How does a nanobody grip a largely helical surface on which acidic and basic side chains sit among exposed hydrophobic ones? Charges need partners if they are to give up their water, while nonpolar patches need a close fit. The target here is an endonuclease domain-containing protein from a Deltaproteobacteria bacterium. All structures and outcomes are computed, and no experiment supports any statement about binding.

Target sequence: MSKANRFTLRERARQLRRDQTVAEKTLWARLRSRQLNGFKFRRQFVIGHFITDFCCCKQRLVVVEIDGGQHASKTATDETRSAFLRSRGYKVLRFWDNEVFENIDGVLEQIAQALNDAARNQNPHPFPSPSGRGL

Starting nanobody: QVQLVESGGGLVQAGGSLRLSCGASGTLSSIDALGWYRQASGKQRELVASITSSGRTYYADSVKGRFTISRDNAKNTVYLQMNSLKPEDTAVYYCKAFLYRGGRSTNYWGQGTQVTVSS

The predicted pose of the binder on its target:
């Protein structure tokens, strides 16, 4: 491998890690301090053998994960991880870093919808919604 | 601050091509993501394509395979190559820059360029 090719690969790897870090910081700035409807999130919370990006673990069982480009190459491992988390009762949401950069309000809306199950469960509907999601 | 100026819009026949350009004040390497948005008359503004500082791209389903986003850091410019244009692509196209700095996210928008695709 030429010196120019190794430099290019290392620079690309560094840039990818930076994008993931910025996306995580961007979302955390909106989740921290109970900013999203009073729900408390923790970063890098351990569930079983997996370290999750964000988890609302005391109030609801919701895990939020941010995927970068490298995560797409490990889809089978991601499904095993998600299946484990779901078997433990967690709702798992996954977002691409581009979604955080370009549509943070939509990301937050989806997270808020996932969290609202407790409010719907405490105030049962007289009739089931056809969509079943409470929105 | 970042100022964005779009160019390359115009009138084109269906099946034709256009290349939009977005020039940015400052360096593109300090911008965390650049996106192209469009707004058709009477519709909400929608994301068309975006590119991150690492070069990772995203496309709306309606333009996948027809549009390509790219950037040239030396020219401080982001491009949207639009091929196989359809009348449904008619809209004002906006460039947007996203920056995360000092714990804050900030968006900068261009003024837009009209694209009209005639049947």
């Amino acid at each position: 491998m030429s010196k120019a090719n190794r430099f290019t690969l290392r620079e690309r790897a560094r840039q990818l890690r930076r994008d993931q870090t910025v996306a995580e910081k961007t979302l955390w700035a909106r989740l921290r301090s109970r900013q999203l409807n009073g729900f408390k999130f923790r970063r890098q919370f351990v569930i079983g053998h997996f370290i999750t990006d964000f988890c609302c673990c005391k109030q609801r069982l919701v895990v939020v994960e941010i995927d970068g480009g490298q995560h797409a190459s490990k889809t089978a491992t991601d499904e095993t991880r998600s299946a484990f988390l779901r078997s433990r009762g967690y709702k798992v949401l996954r977002f691409w870093d581009n979604e955080v950069f370009e549509n943070i309000d939509g990301v937050l809306e989806q997270i808020a919808q996932a969290l609202n199950d407790a409010a719907r469960n405490q105030n049962p509907h007289p009739f089931p919604s056809p969509s079943g999601r409470g929105l | 601050q970042v100022q964005l100026v779009e160019s390359g819009g115009g009138l084109v026949q269906a099946g034709g091509s256009l290349r939009l350009s977005c020039g940015a004040s400052g360096t593109l390497s300090s911008i965390d993501a650049l996106g192209w948005y469009r707004q058709a008359s009477g519709k909400q503004r929608e994301l068309v394509a975006s590119i991150t500082s690492s070069g990772r791209t995203y496309y709306a389903d309606s333009v996948k395979g027809r549009f390509t986003i790219s950037r040239d850091n030396a020219k401080n410019t982001v491009y949207l190559q639009m091929n196989s244009l359809k009348p449904e692509d008619t809209a004002v196209y906006y460039c947007k820059a996203f920056l995360y700095r000092g714990g804050r996210s900030t968006n900068y928008w261009g003024q837009g360029t009209q694209v009209t695709v005639s049947s």

Numbering is sequential along each chain. Every mutation is in the binder, and each mutant is built on and compared with the running best, initially the starting nanobody.

## Mutant 1

What follows from aspartate in place of Ser53 and asparagine in place of Tyr58?

Prediction: The modelled interface deteriorates. In CDR2, Ser53 hydrogen-bonds to target Asp19 and Tyr58 packs against target Asn98. The mutant has no reliable pose, but an acid beside Asp19 may be repelled, and asparagine offers less packing surface.

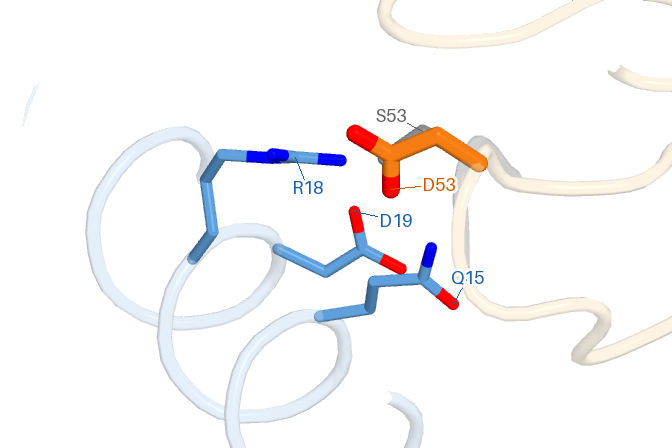
Aspartate in place of Ser53, overlaid on the earlier pose near target Arg18 and Asp19, with the old side chain gray, the new orange and target residues blue. The close-ups each come from a single predicted structure, whose polar contacts are dashed; only those that persist from model to model count as bonds in the text.

## Mutant 2

How does the binder fare with asparagine in place of Ser50 and leucine in place of Phe98?

Prediction: It is predicted to bind worse. Ser50 in CDR2 lies against target Glu102, and Phe98 in CDR3 against target Phe101. The new contacts are uncertain, though leucine gives up a ring-to-ring contact and asparagine may fit the serine's space poorly.

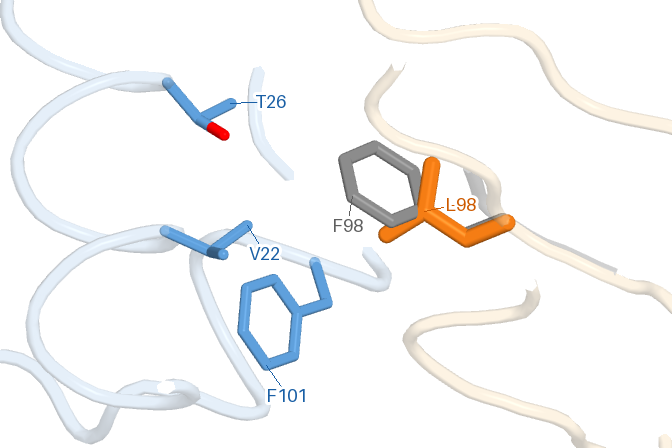
Leucine in place of Phe98, overlaid on the earlier pose near target Val22, Thr26 and Phe101.

## Mutant 3

What is the effect of glutamate in place of Ser29 and histidine in place of Ser54?

Prediction: Weaker binding is predicted. Ser29 in CDR1 has no lasting contact, whereas Ser54 in CDR2 nestles against target Gln15 and Leu16 and hydrogen-bonds to target Asp19 through side chain and backbone. Histidine may be too bulky there, although the mutant cannot be placed with confidence.

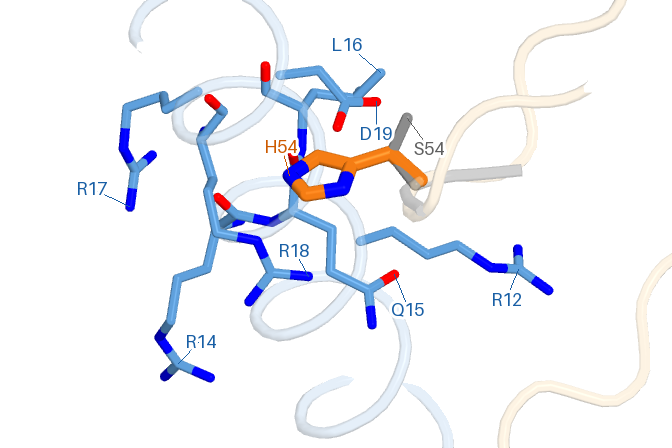
Histidine in place of Ser54, overlaid on the earlier pose near target Gln15, Leu16 and Asp19.

## Mutant 4

What happens with isoleucine in place of Thr57 and lysine in place of Tyr100?

Prediction: The pair is predicted to be damaging. Thr57 in CDR2 makes no steady contact, but Tyr100 in CDR3 covers target Val22, Lys25 and Thr26. No dependable pose emerges. Lysine plausibly costs that ring packing while bringing a like charge toward Lys25.

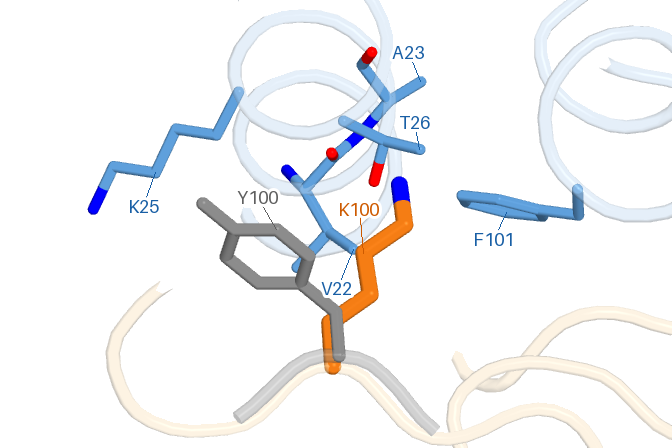
Lysine in place of Tyr100, overlaid on the earlier pose near target Val22, Lys25 and Thr26.

## Mutant 5

Where do asparagine in place of Ser54 and arginine in place of Gly102 lead?

Prediction: The modelled interface deteriorates, and the binding geometry is unresolved. Even asparagine may disturb the hydrogen bonds that little Ser54 makes with target Asp19. The binder's Gly102 has no regular target contact, but replacing glycine could restrict the shape of CDR3.

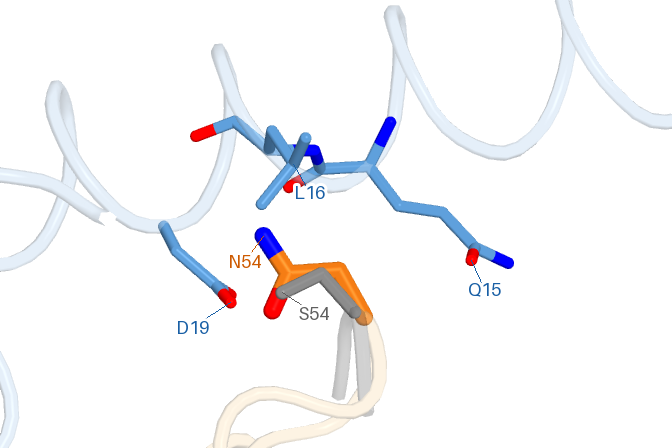
Asparagine in place of Ser54, overlaid on the earlier pose near target Gln15, Leu16 and Asp19.

## Mutant 6

What comes of threonine in place of Ser50 and asparagine in place of Tyr100?

Prediction: This mutant is predicted to bind more weakly. Its pose is uncertain, but threonine adds a branch where serine meets target Glu102, and asparagine is probably too short and polar to cover target Val22 as the ring does.

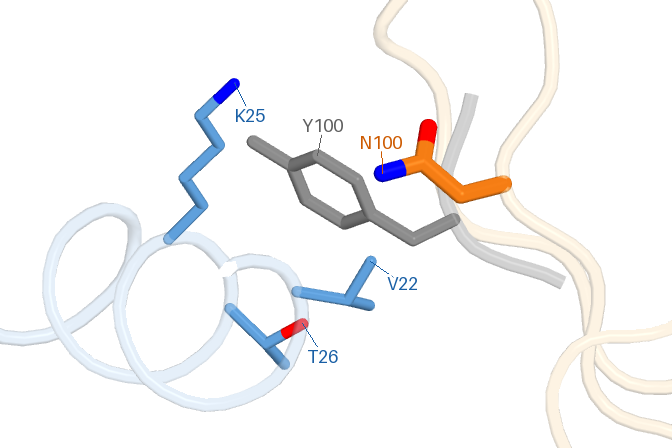
Asparagine in place of Tyr100, overlaid on the earlier pose near target Val22, Lys25 and Thr26.

## Mutant 7

How does CDR2 respond to tyrosine in place of both Ser53 and Arg56?

Prediction: Binding is predicted to be worse. Ser53 bonds to target Asp19, while Arg56 lies along target Gly68, Gly69 and Trp96 and forms a salt bridge with target Asp97. Tyrosine cannot supply that charge, a possible cause, though no trustworthy pose is available.

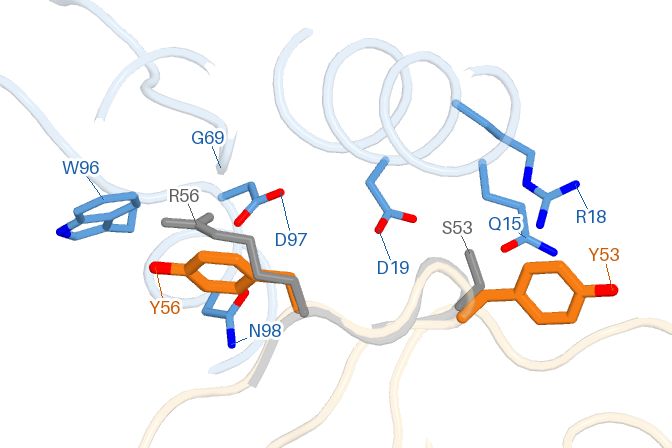
Tyrosine in place of Arg56 and Ser53, overlaid on the earlier pose near target Arg18, Asp19, Trp96 and Asp97.

## Mutant 8

What results from arginine in place of both Ser53 and Tyr100?

Prediction: The mutations are predicted to be damaging together. They replace a hydrogen-bond partner of target Asp19 and the ring over target Val22. The arginines cannot be located reliably, but could meet repulsion from target Arg18 and Lys25.

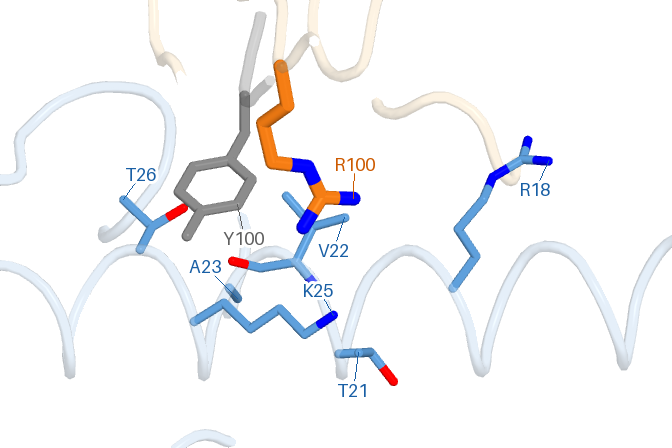
Arginine in place of Tyr100, overlaid on the earlier pose near target Arg18, Val22 and Lys25.

## Mutant 9

What happens with tyrosine in place of Ser53 and valine in place of Thr57?

Prediction: The modelled interface improves greatly, and this becomes the running best. Where serine only bonded to target Asp19, Tyr53 packs against target Gln15 and Arg18, hydrogen-bonds to Arg18 and holds Asp19 through a backbone hydrogen bond. Target Arg18 also gains a salt bridge from binder Asp32 and a backbone hydrogen bond with binder Ser29, while binder Phe98 reaches target Thr26.

An aromatic ring suits the long, flat side chain of arginine, and Val57 makes no steady contact, so Tyr53 is the likelier contributor. Valine could still help by favoring a strand conformation. In hindsight, losing Arg56 is the likelier problem in mutant 7.

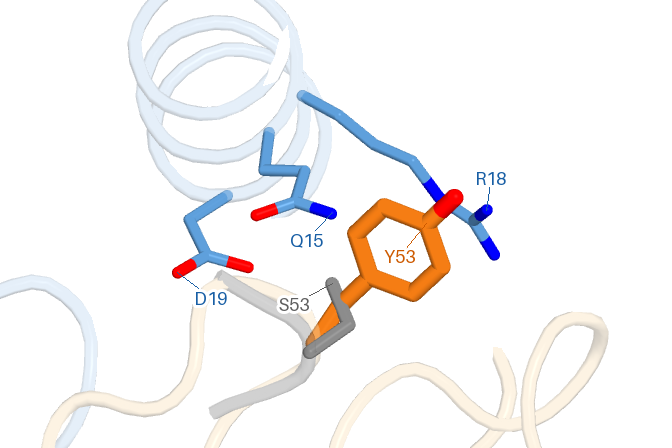
Tyrosine in place of Ser53, with target Gln15, Arg18 and Asp19.

## Mutant 10

What is the effect of glutamate in place of Asp32 and leucine in place of Phe98?

Prediction: Much weaker binding is predicted, with no settled pose. Asp32 in CDR1 pairs with target Arg18 and touches target Val22, so a longer acid may misplace the charge. Leucine again removes the ring that meets target Phe101, and now Thr26 too.

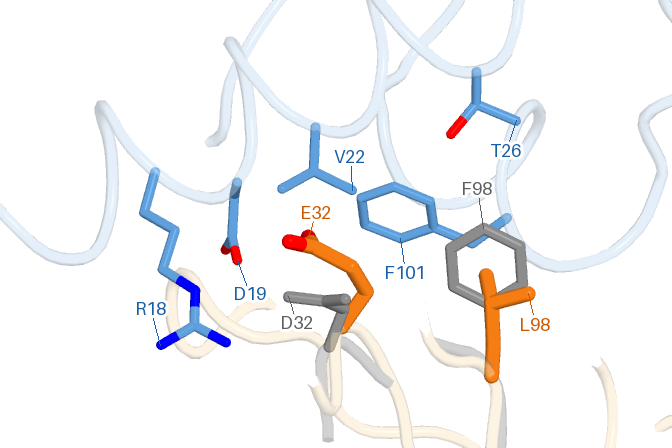
Leucine in place of Phe98 and glutamate in place of Asp32, overlaid on the earlier pose near target Arg18, Val22 and Phe101.

## Mutant 11

How does the binder fare with serine in place of Tyr53 and phenylalanine in place of Tyr100?

Prediction: It is predicted to bind far worse. Ser53 bonds to target Asp19 but loses the tyrosine's contacts with target Gln15 and Arg18, and binder Ser29 also lets go of Arg18. Phe100 still covers target Val22, Lys25 and Thr26, and adds Ala29. The contacts therefore point to position 53, although a cost from the missing hydroxyl at 100 cannot be excluded.

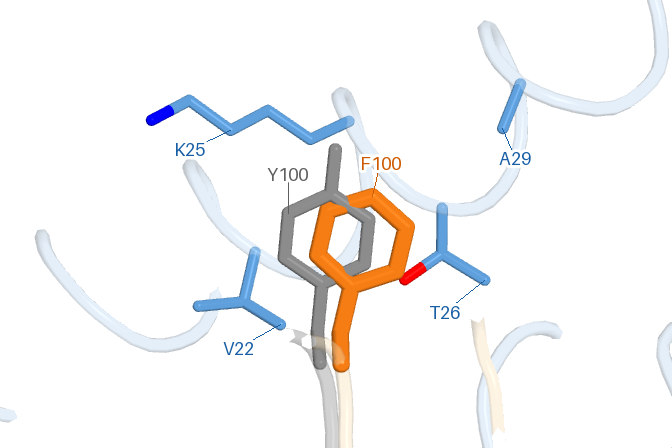
Phenylalanine in place of Tyr100, with target Val22, Lys25, Thr26 and Ala29.

## Mutant 12

What follows from lysine in place of Ser54 and glycine in place of Ser105?

Prediction: The modelled interface deteriorates sharply, leaving the pose in doubt. Ser105 in CDR3 only grazes target Thr26, while Ser54 fits against target Gln15, Leu16 and Asp19. Lysine could in principle pair with Asp19, but the results with histidine and asparagine also suggest that room is scarce.

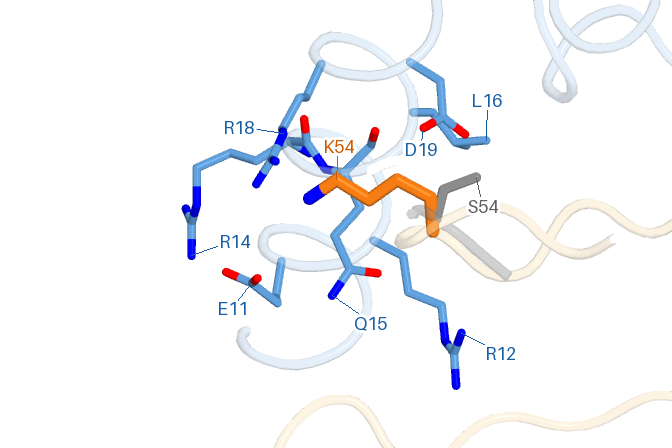
Lysine in place of Ser54, overlaid on the earlier pose near target Gln15, Leu16 and Asp19.

## Mutant 13

What comes of asparagine in place of Asp32 and serine in place of Tyr53?

Prediction: The pair is predicted to be severely damaging. Both original residues hold target Arg18, by charge and by ring packing respectively. The new arrangement is uncertain, but a neutral amide and a short serine presumably leave that arginine poorly engaged.

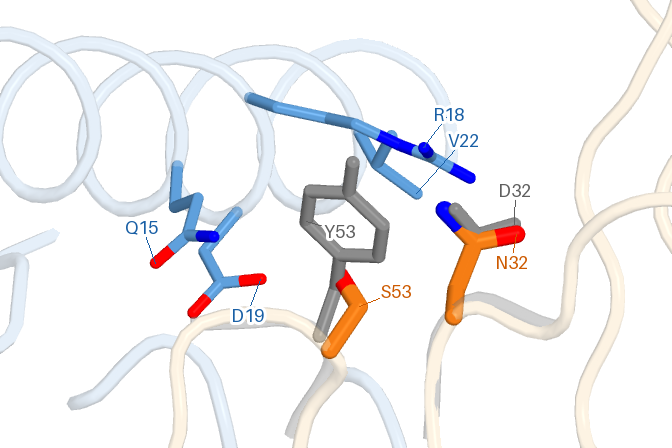
Asparagine in place of Asp32 and serine in place of Tyr53, overlaid on the earlier pose near target Arg18, Asp19 and Val22.

## Mutant 14

Where do glycine in place of Ser50 and phenylalanine in place of Tyr58 lead?

Prediction: Binding is predicted to be much weaker, and no convincing pose is found. Glycine removes the side chain resting on target Glu102 and may loosen the strand. Tyr58 now only brushes target Asn98, so the contacts say little about losing its hydroxyl.

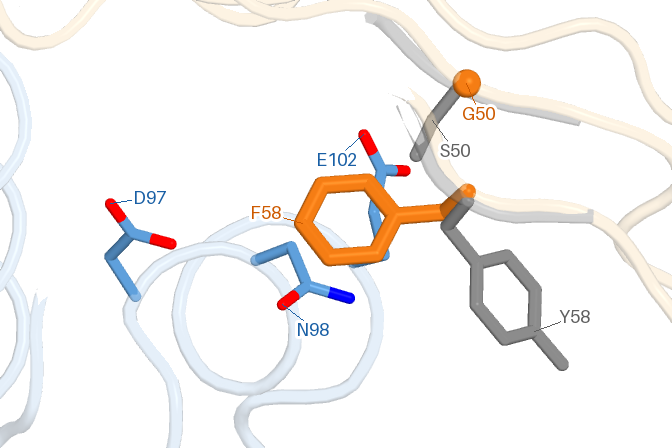
Phenylalanine in place of Tyr58 and glycine in place of Ser50, overlaid on the earlier pose near target Asn98 and Glu102.

## Mutant 15

What results from alanine in place of Ser30 and asparagine in place of Arg56?

Prediction: This mutant is predicted to bind far worse. Ser30 in CDR1 hardly reaches target Arg18, whereas Arg56 packs against target Gly69 and Trp96 and pairs with target Asp97. Although the new pose is unreliable, losing that long, charged side chain is the likelier cause, echoing mutant 7.

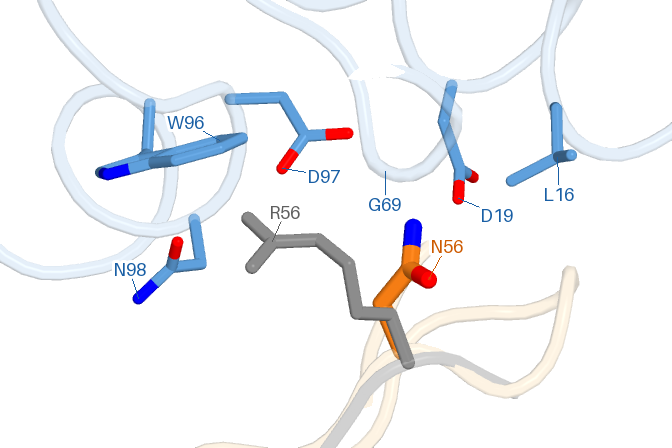
Asparagine in place of Arg56, overlaid on the earlier pose near target Gly69, Trp96 and Asp97.

## Mutant 16

What happens with tyrosine in place of Leu34 and aspartate in place of Asn107?

Prediction: Tighter binding is predicted, and this becomes the running best. Neither original residue contacts the target steadily. Tyr34 in CDR1 just grazes target Glu102, and Asp107 in CDR3 has no stable partner. Elsewhere, the backbone hydrogen bond to target Arg18 passes from binder Ser29 to Ser30, and binder Phe98 gains target Val22. The loops may settle differently, but the mutated residues' own contacts do not explain the gain.

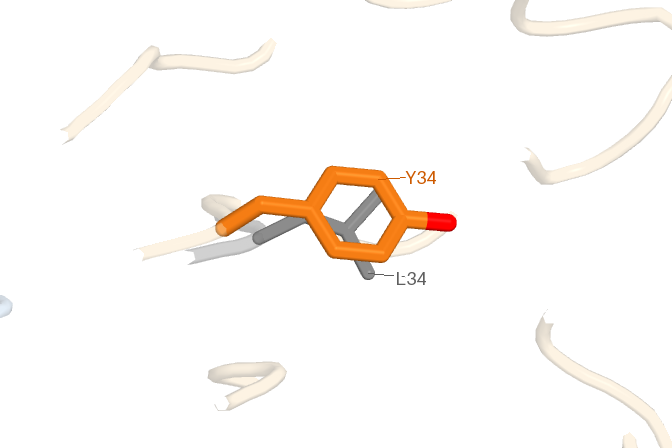
Tyrosine in place of Leu34, with no target residue near enough to be drawn.

## Mutant 17

What is the effect of tryptophan in place of Ser50 and glutamine in place of Tyr58?

Prediction: The modelled interface deteriorates greatly. Trp50 touches target Phe101 as well as Glu102, and Gln58 skims target Asn98 as tyrosine does. However, binder Lys96 loses its salt bridge with Glu102 and its hydrogen bond to the Phe101 backbone. The large ring may disrupt these polar contacts, at a cost its extra packing does not repay.

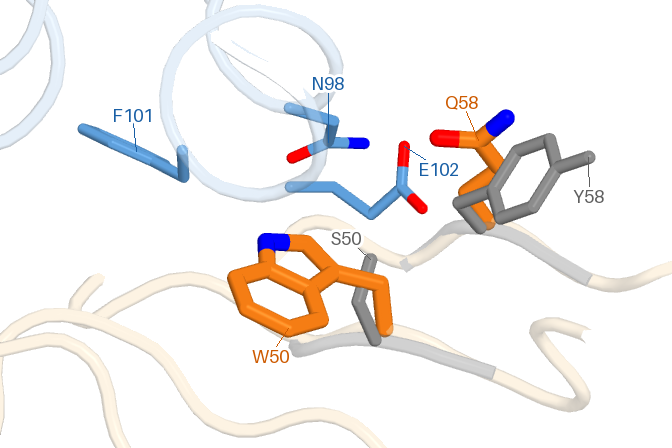
Tryptophan in place of Ser50 and glutamine in place of Tyr58, with target Asn98, Phe101 and Glu102.

## What the target asks of a binder

The overall best is mutant 16, carrying Tyr34, Tyr53, Val57 and Asp107. It has a confidently modelled interface and is predicted to bind far better than the starting nanobody.

Final sequence: QVQLVESGGGLVQAGGSLRLSCGASGTLSSIDAYGWYRQASGKQRELVASITYSGRVYYADSVKGRFTISRDNAKNTVYLQMNSLKPEDTAVYYCKAFLYRGGRSTDYWGQGTQVTVSS

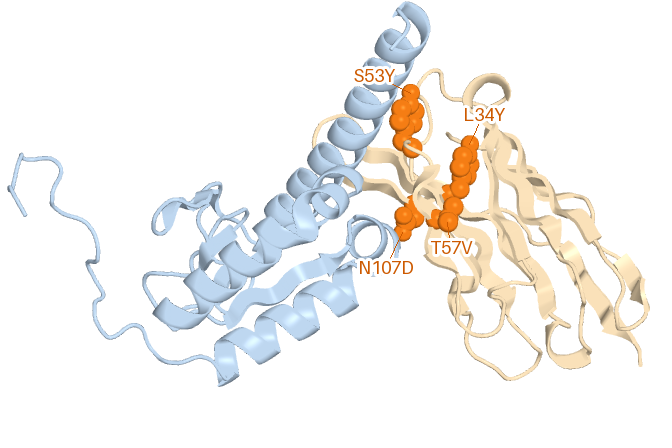
The final complex, with the target pale blue, the binder pale orange and side chains that differ from the start as orange spheres.

Because mutations come in pairs, preferences at single positions are inferences. The predictions favor surrounding target Arg18 with a tyrosine at binder position 53 and a short acid at 32, while binder Thr52 and a small serine at 54 hydrogen-bond to target Asp19. They favor a positive partner for target Asp97 in binder Arg56, and another for target Glu102 in binder Lys96, supported by binder Tyr37 and a serine at 50. Aromatic rings at binder positions 98 and 100 suit the patch formed by target Val22, Lys25, Thr26 and Phe101. Val57, Tyr34 and Asp107 accompany the predicted gains without clear roles of their own.

The predictions argue against enlarging Ser54, replacing Ser50, neutralizing Arg56, lengthening or neutralizing Asp32, putting a charge at 53, or exchanging the CDR3 rings for nonaromatic side chains. They favor added packing where the existing salt bridges and hydrogen bonds survive it.